# Reading a minibinder's interface with haloacid dehalogenase

The target is a haloacid dehalogenase from the Patescibacteria group.

Target sequence: MKIFGTDYDGVIINIEPQKASAFGELLYREWGVDKDEASRFWMEKGGTSRRYKFDHFYENHSGKKLADETYEVIESEYSNLLKSKYYPQVKLLDGALELLKFARTNFNFTFISSGIPTEEIKYLANLNGVSHNFDLILGTGGRNSSKADHFRQIIQERKPNLTIFVADSPADMKIAKEFGAIPIGVLTNHSREELLNAGASVTCDLNNVISVIKNYIKLRR

Starting binder sequence: SKEAEKRLYEMLQGMTVNELIEVLEIMLSKGLFQPRKAKYARELISMANDYQEKVKNSNGADRKRNEMQLAVLHEAQVRLIHLEIVFLAQ

The two are predicted to dock like this:
């Protein structure tokens, strides 16, 4: 049993600029926050939760803590703005479609593990025309909402002899390694050194990921 | 009241994309949007019109994706109109 997994953002598409622009637009629209300041903060605080970034501006804007109910409303508006305006702007990264086609042909099970809400990642994969490349699409929310939960579910249920995970973040390298996957770091948003220090087995540009995977398939034969 | 707000939302949900475009256009023409929201209202109208044409001009999986996007835009129209009417009533 060979399993292929991937993060979506930073591998299949690069949506951080769109997420930052949507955040800036929403906070300007709803709270009067300077659009460019909010967008810049989003980019500078990559790797933090949506909640953390909303808390920062709400507390600065109002002097109050952001209540859970208010957060749920504004996060829902953010998700809606992403889907209505920003996600349609995105293009697949060069090499992404080839990687997905390769994975579908050469692996017994393929999945997405994403840090965005499951409803959003399913919507986005469908919008980009790649939903059929995956047996399972997992995000946040619901029963198995963390990336650790995603790996635990998949590894426990399927018991693979090879698991590849492709991602662009140090956090994903660490989690994939902890669950016995081979973390392949793509150089989209982080340096080679950052990814290797976090536990990547190899780093490369997206266009070279297929060649790297083929070597691991040969070694496990 | 909360009941009136809920009934307004349900009414808006039952309207077509074109009916919601007409409401947005009336609200824009009467200056009823906060200035920060008027640009988004115009963008929603433009996108909804574009995706209606895409649905007409596509088939199969492409048509289904375009229909999905139009449903997203329908909800975005409902949310924006509802929020602004509720704000104006306060």
């Amino acid at each position: 049993m060979k399993i292929f997994g991937t993060d979506y953002d930073g591998v299949i598409i690069n949506i951080e600029p769109q997420k930052a622009s949507a955040f800036g637009e929403l906070l300007y629209r709803e709270w009067g926050v300077d659009k460019d300041e909010a967008s810049r903060f989003w980019m500078e605080k990559g790797g933090t939760s949506r909640r953390y970034k909303f808390d920062h501006f709400y507390e600065n804007h109002s002097g109050k803590k952001l209540a859970d109910e208010t957060y749920e409303v504004i996060e829902s508006e953010y998700s809606n703005l992403l889907k209505s305006k920003y996600y349609p702007q995105v293009k697949l990264l060069d090499g992404a479609l080839e990687l997905l086609k390769f994975a579908r042909t050469n692996f017994n099970f393929t999945f997405i593990s994403s840090g965005i809400p499951t409803e959003e990642i399913k919507y986005l994969a469908n919008l980009n025309g790649v939903s059929h490349n995956f047996d399972l699409i997992l995000g946040t929310g619901g029963r198995n909402s963390s990336k650790a939960d995603h790996f635990r579910q998949i590894i426990q249920e399927r018991k693979p002899n090879l698991t590849i995970f492709v991602a662009d973040s140090p956090a994903d390298m660490k989690i994939a390694k902890e669950f016995g996957a081979i973390p392949i770091g793509v150089l989209t948003n982080h340096s080679r050194e950052e990814l290797l220090n976090a536990g990547a087995s190899v780093t490369c540009d997206l266009n070279n990921v297929i060649s790297v995977i083929k070597n691991y398939i040969k070694l496990r034969r | 009241s909360k009941e009136a707000e809920k009934r307004l939302y349900e009414m808006l949900q039952g309207m077509t994309v074109n009916e919601l475009i007409e409401v947005l256009e009336i609200m824009l023409s009467k200056g009823l949007f906060q200035p920060r929201k008027a640009k988004y209202a115009r963008e929603l109208i433009s996108m909804a019109n574009d995706y209606q044409e895409k649905v007409k001009n596509s088939n199969g999986a492409d048509r289904k994706r375009n229909e999905m996007q139009l449903a997203v835009l329908h909800e975005a129209q409902v949310r924006l109109i509802h929020l602004e009417i509720v704000f104006l009533a306060q």

Every structure and every effect on binding described here is a computer prediction, not a measurement.

## Helix 4 opposite the target's Asn80

Q: Does predicted binding rise after R79Q, in the binder's helix 4?

A: Yes, it rises. The binder's Arg79 makes a salt bridge with the target's Glu77 and a hydrogen bond to its Ser76. Glutamine gives up the bridge, keeps the hydrogen bond and adds another to target Asn80, while binder Leu83 settles against target Val73 and Glu77. A shorter, neutral side chain may fit this polar patch well enough to outweigh the lost charge pair. The variant becomes the incumbent, the best design so far and the basis for the next trial.

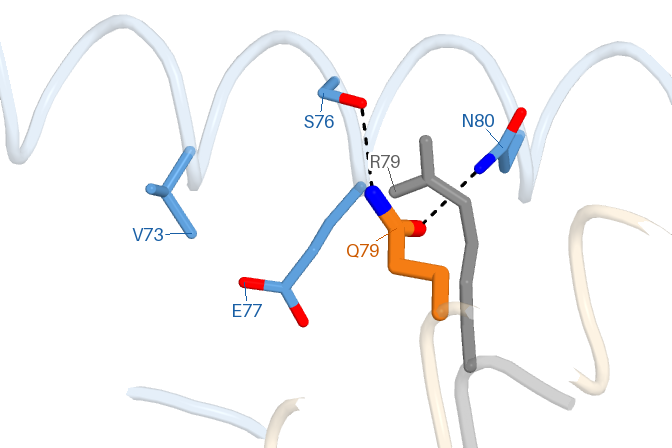
R79Q, with the old side chain in gray, the new one in orange, and target Val73, Ser76, Glu77 and Asn80 in blue. Each close-up shows one of several predicted models, with close polar atoms joined by dashes; some don't hold up in repeat predictions, and the text doesn't count them.

Q: Does A76Q, one turn back along helix 4, do anything to binding at all?

A: Yes, it is predicted to strengthen it. The binder's Ala76 only grazes the target's Asn80 and Ser84. Glutamine reaches across, lying against Asn80 and hydrogen bonding to Ser84, and binder Val72 now meets Asn80 too. Helix 3 loses some packing, but filling this gap with a polar group apparently matters more. A76Q joins R79Q in the incumbent.

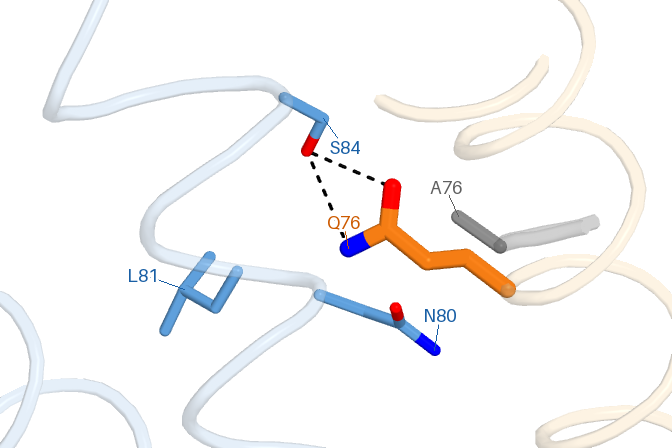
A76Q beside target Asn80, Leu81 and Ser84.

Q: Does Q79R, which puts the arginine back, compromise recognition of the target?

A: Yes, predicted recognition suffers badly. The salt bridge to target Glu77 returns, but binder position 79 loses its hydrogen bonds to target Ser76 and Asn80, and binder Gln76 loses its bond to target Ser84. The long arginine seems to disturb its neighbours, so an attractive charge pair can come at a net cost. The incumbent keeps Gln79.

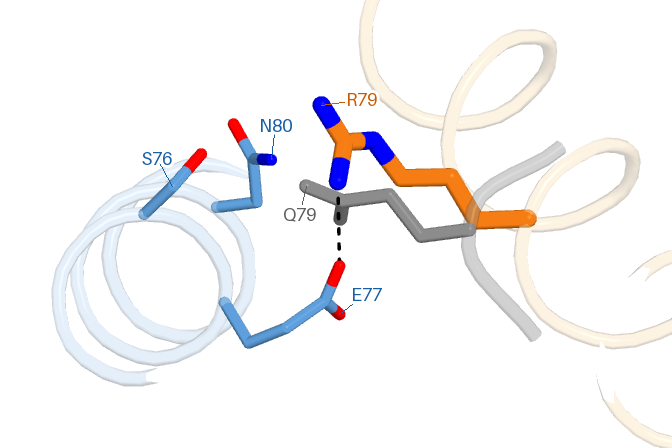
Q79R with target Ser76, Glu77 and Asn80.

## Helix 1

Q: Is binding expected to rise after E3K, near the binder's amino terminus?

A: No, it stays about flat. Neither glutamate nor lysine at this helix 1 position makes lasting contact with the target, which probably explains why even a charge reversal matters so little. The mutation is not carried forward.

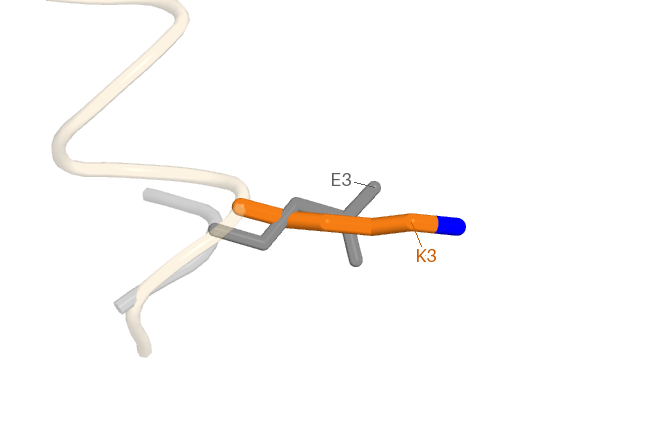
E3K, with no target residue close enough to be drawn.

## Along the face of helix 4

Q: Does V72L have any effect on binding?

A: Yes, it greatly weakens predicted binding. The binder's Val72 nestles among the target's Asn80, Lys83, Ser84 and Tyr123. With leucine, the binder cannot be placed reliably, so there are no new contacts to read. Leucine branches farther from the backbone than valine, and that shape may suit the site poorly. Val72 stays.

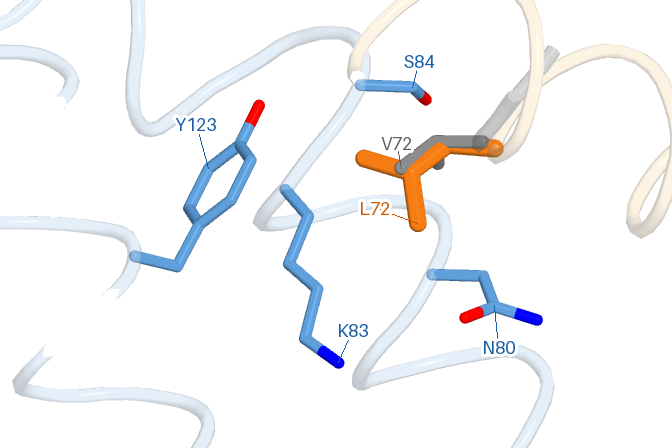
V72L among target Asn80, Lys83, Ser84 and Tyr123.

Q: Does Q69R, a turn earlier in the helix, compromise recognition?

A: Yes, modelled recognition is severely compromised. The binder's Gln69 hydrogen bonds to the target's Tyr123 and to the backbone of its Lys83 and Ser84. The arginine variant yields no trustworthy arrangement of the complex. Extra length and a positive charge near target Lys83 are plausible causes, and the incumbent stands.

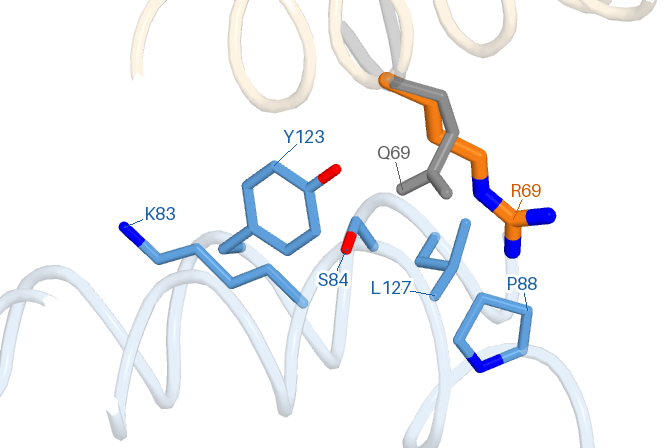
Q69R laid onto the earlier design's pose, with target Lys83, Ser84, Pro88, Tyr123 and Leu127.

Q: Does computed binding go up after L73E?

A: No, it falls steeply. The binder's Leu73 rests against the target's Ser84, and with glutamate in its place the docking becomes uncertain. Burying a carboxylate means stripping away its water, and this spot may offer too little in return. Leu73 is retained.

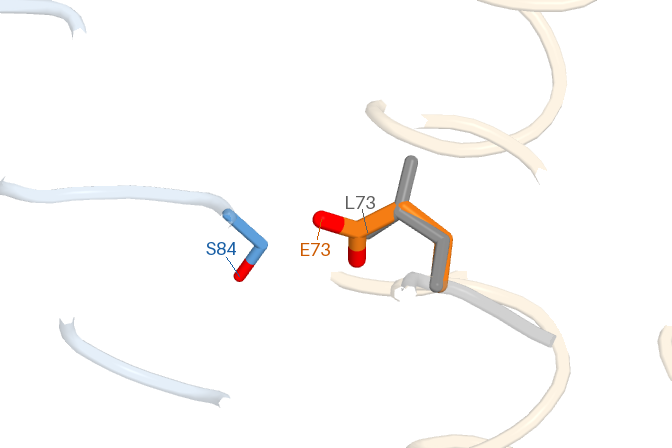
L73E superimposed on the earlier design's pose, next to target Ser84.

Q: Does Q79E do anything to binding at all?

A: Yes, it is predicted to weaken it sharply. The binder's Gln79 hydrogen bonds to target Ser76 and Asn80, whereas the glutamate variant finds no convincing placement. Glutamate has nearly the same shape, but it lacks the amide's hydrogen bond donor and would bring a negative charge near target Glu77. Together with the arginine result, this suggests a preference for a neutral amide. Gln79 remains.

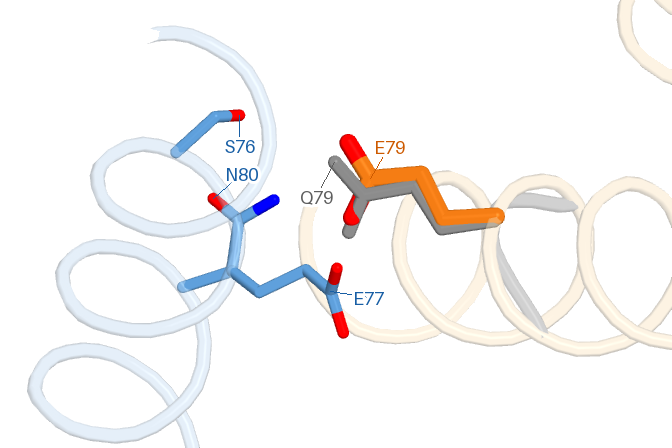
Q79E laid onto the earlier design's pose, facing target Ser76, Glu77 and Asn80.

Q: Does Q69I compromise recognition of the target?

A: No, predicted recognition improves. Binder position 69 trades its hydrogen bonds for packing against the target's Ser84, Pro88 and Leu127. Nearby, binder Arg65 gains a hydrogen bond to the backbone of target Pro88, and binder Met68 meets target Leu127. Proline and leucine offer a nonpolar surface, and covering it may be worth more than hydrogen bonds that water could also supply. The incumbent now carries Q69I, A76Q and R79Q.

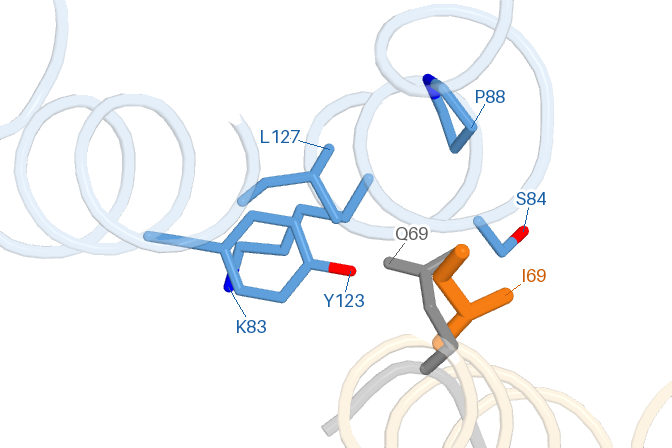
Q69I with target Lys83, Ser84, Pro88, Tyr123 and Leu127.

## Across helices 3 and 4

Q: Does predicted binding rise after M47R, in helix 3?

A: No, it drops a long way. The binder's Met47 lies against the target's Lys85, and the arginine variant has no dependable bound position. A lysine's hydrocarbon stem makes a good neighbour for methionine, but its charged tip would probably repel arginine. The incumbent keeps Met47.

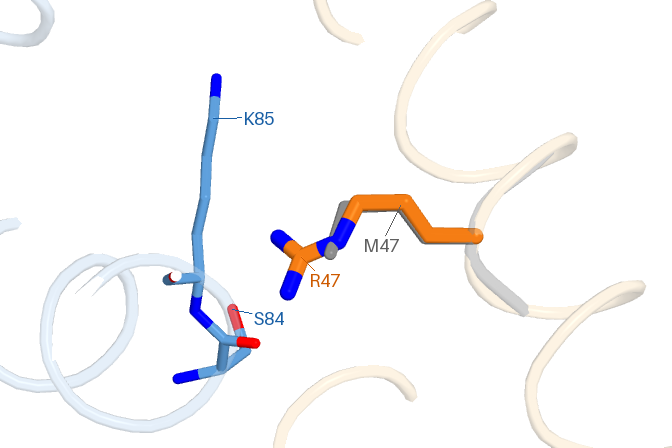
M47R superimposed on the earlier design's pose, near target Ser84 and Lys85.

Q: Back on helix 4, does V72Y make any difference to binding?

A: Yes, computed binding is much weaker. Tyrosine still touches the target's Lys83, Ser84 and Tyr123, but loses valine's contact with its Asn80. That alone hardly explains so large a drop, though the ring may simply be too bulky for the site. Val72 stays.

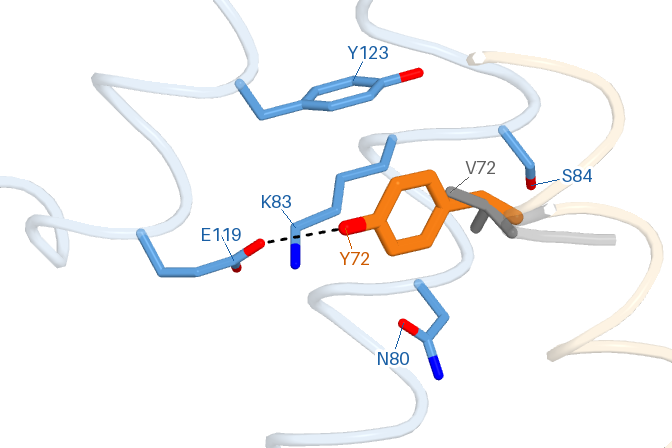
V72Y among target Asn80, Lys83, Ser84, Glu119 and Tyr123.

Q: Does R36K, in helix 3, impair recognition?

A: No, predicted recognition is essentially unaffected. The binder's Arg36 leans on the target's Tyr28 and Arg29 and hydrogen bonds to their backbone. Lysine preserves the packing without those bonds, which suggests that they add little here. With no clear gain, the incumbent keeps arginine.

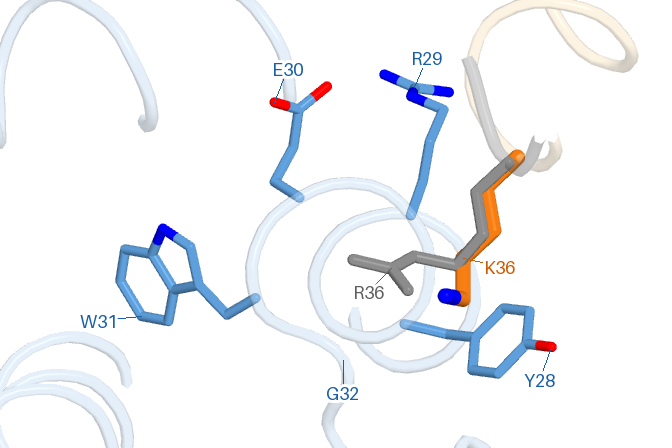
R36K beside target Tyr28, Arg29, Glu30, Trp31 and Gly32.

Q: Is binding expected to rise after A61E, in helix 4?

A: No, it stays roughly level. Neither alanine nor glutamate at binder position 61 engages the target consistently, so the added charge presumably sits in water. Belonging to an interface helix does not by itself make a residue important. The mutation is set aside.

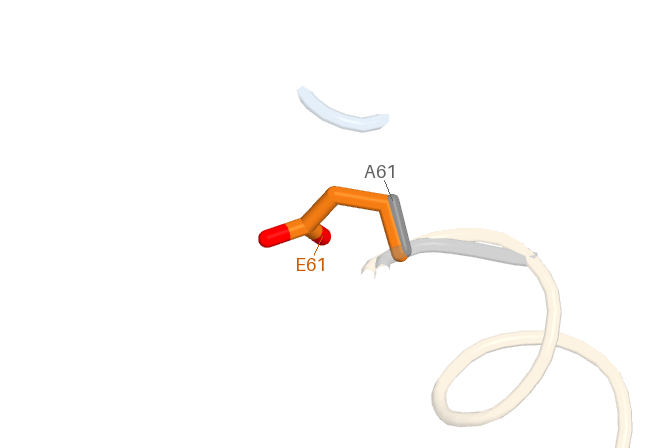
A61E, with no target residue near enough to show.

Q: Does Y40W, in helix 3, do anything to binding at all?

A: Not really, it is predicted to be neutral. Like the binder's Tyr40, tryptophan lies against target Arg29, and it also reaches target Leu81. Elsewhere, binder Gln76 gains a hydrogen bond to the backbone of target Asn80, while binder Met47 loses touch with target Lys85. The gains and the loss may cancel, and Tyr40 is retained.

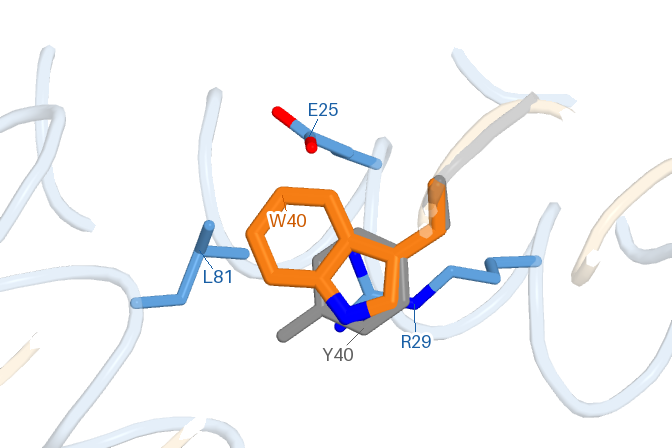
Y40W with target Glu25, Arg29 and Leu81.

Q: Does V72I compromise recognition of the target?

A: No, modelled recognition is about the same. Isoleucine keeps valine's contacts with the target's Asn80, Lys83, Ser84 and Tyr123. It is the same size as leucine, so size alone cannot explain the results here. Valine and isoleucine both branch at the first side-chain carbon, unlike leucine and tyrosine, and that shape may be what fits. The incumbent is unchanged.

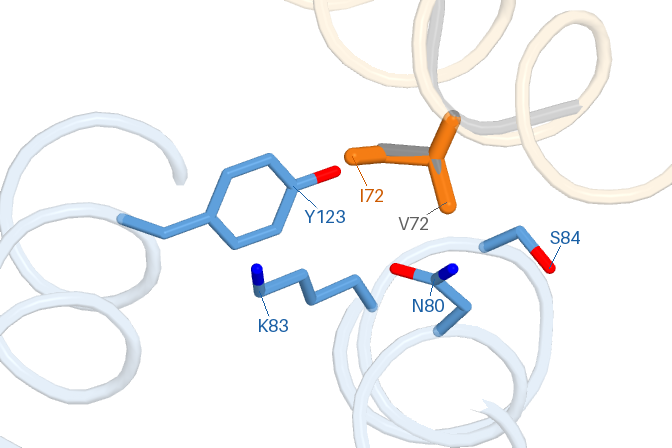
V72I among target Asn80, Lys83, Ser84 and Tyr123.

Q: Does computed binding rise after I69N, in helix 4?

A: No, it falls heavily. The binder's Ile69 covers the target's Ser84, Pro88 and Leu127, and with asparagine no reliable complex emerges. Asparagine is probably too polar to replace that packing and too short to recover the hydrogen bonds that glutamine makes here. Ile69 stays.

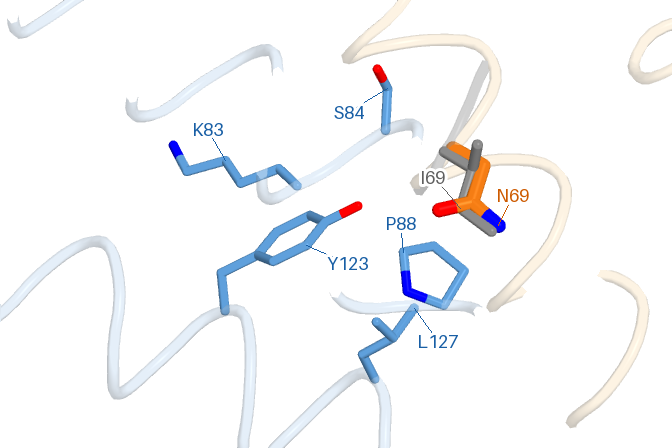
I69N laid onto the earlier design's pose, with target Lys83, Ser84, Pro88, Tyr123 and Leu127.

Q: Does M47Q, in helix 3, have any effect on binding?

A: Not really, predicted binding hardly moves. Where the binder's Met47 rests on target Lys85, glutamine only brushes that residue and the adjacent Ser84. The methionine's packing therefore looks dispensable, and the damage from arginine more likely comes from its charge or bulk than from a lost contact. The mutation is not adopted.

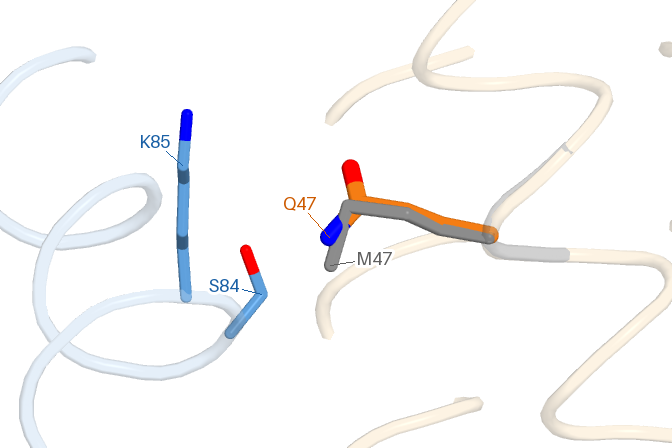
M47Q near target Ser84 and Lys85.

## The interface as a whole

The best design overall carries Q69I, A76Q and R79Q, all in helix 4. It is predicted to bind far better than the starting design, and its interface is modelled with confidence.

Final binder sequence: SKEAEKRLYEMLQGMTVNELIEVLEIMLSKGLFQPRKAKYARELISMANDYQEKVKNSNGADRKRNEMILAVLHEQQVQLIHLEIVFLAQ

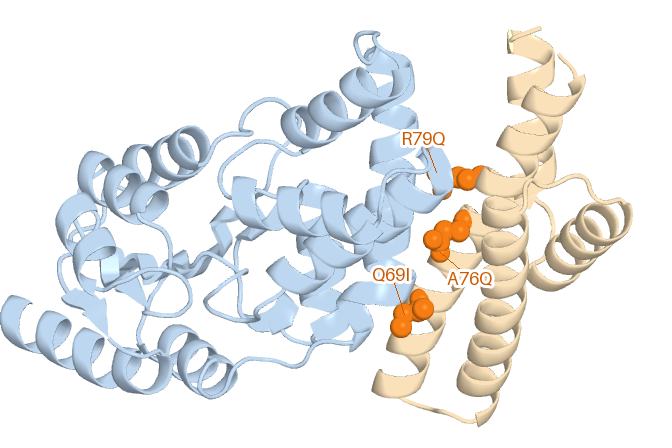
The whole final complex, with the target in pale blue, the binder in pale orange and the side chains that differ from the start as orange spheres.

The predictions favor a binder whose helix 4 presents a nonpolar stretch followed by a neutral polar one. In the nonpolar stretch, they favor isoleucine at binder position 69 against the target's Pro88 and Leu127, valine or isoleucine at position 72 beside the target's Lys83 and Tyr123, and leucine at position 73 over the target's Ser84. In the polar stretch, they favor glutamines at binder positions 76 and 79, which hydrogen bond to the target's Ser84 and to its Ser76 and Asn80, respectively.

The binder's helix 3 appears more forgiving, accepting lysine at 36, tryptophan at 40 or glutamine at 47 with little predicted change. Altering the charge away from the interface, at binder positions 3 and 61, brings no clear benefit.

The predictions argue against arginine at binder positions 47, 69 and 79, glutamate at 73 and 79, asparagine at 69, and leucine or tyrosine at 72. Across the heart of this interface they favor uncharged side chains of the right shape, even where a salt bridge is within reach.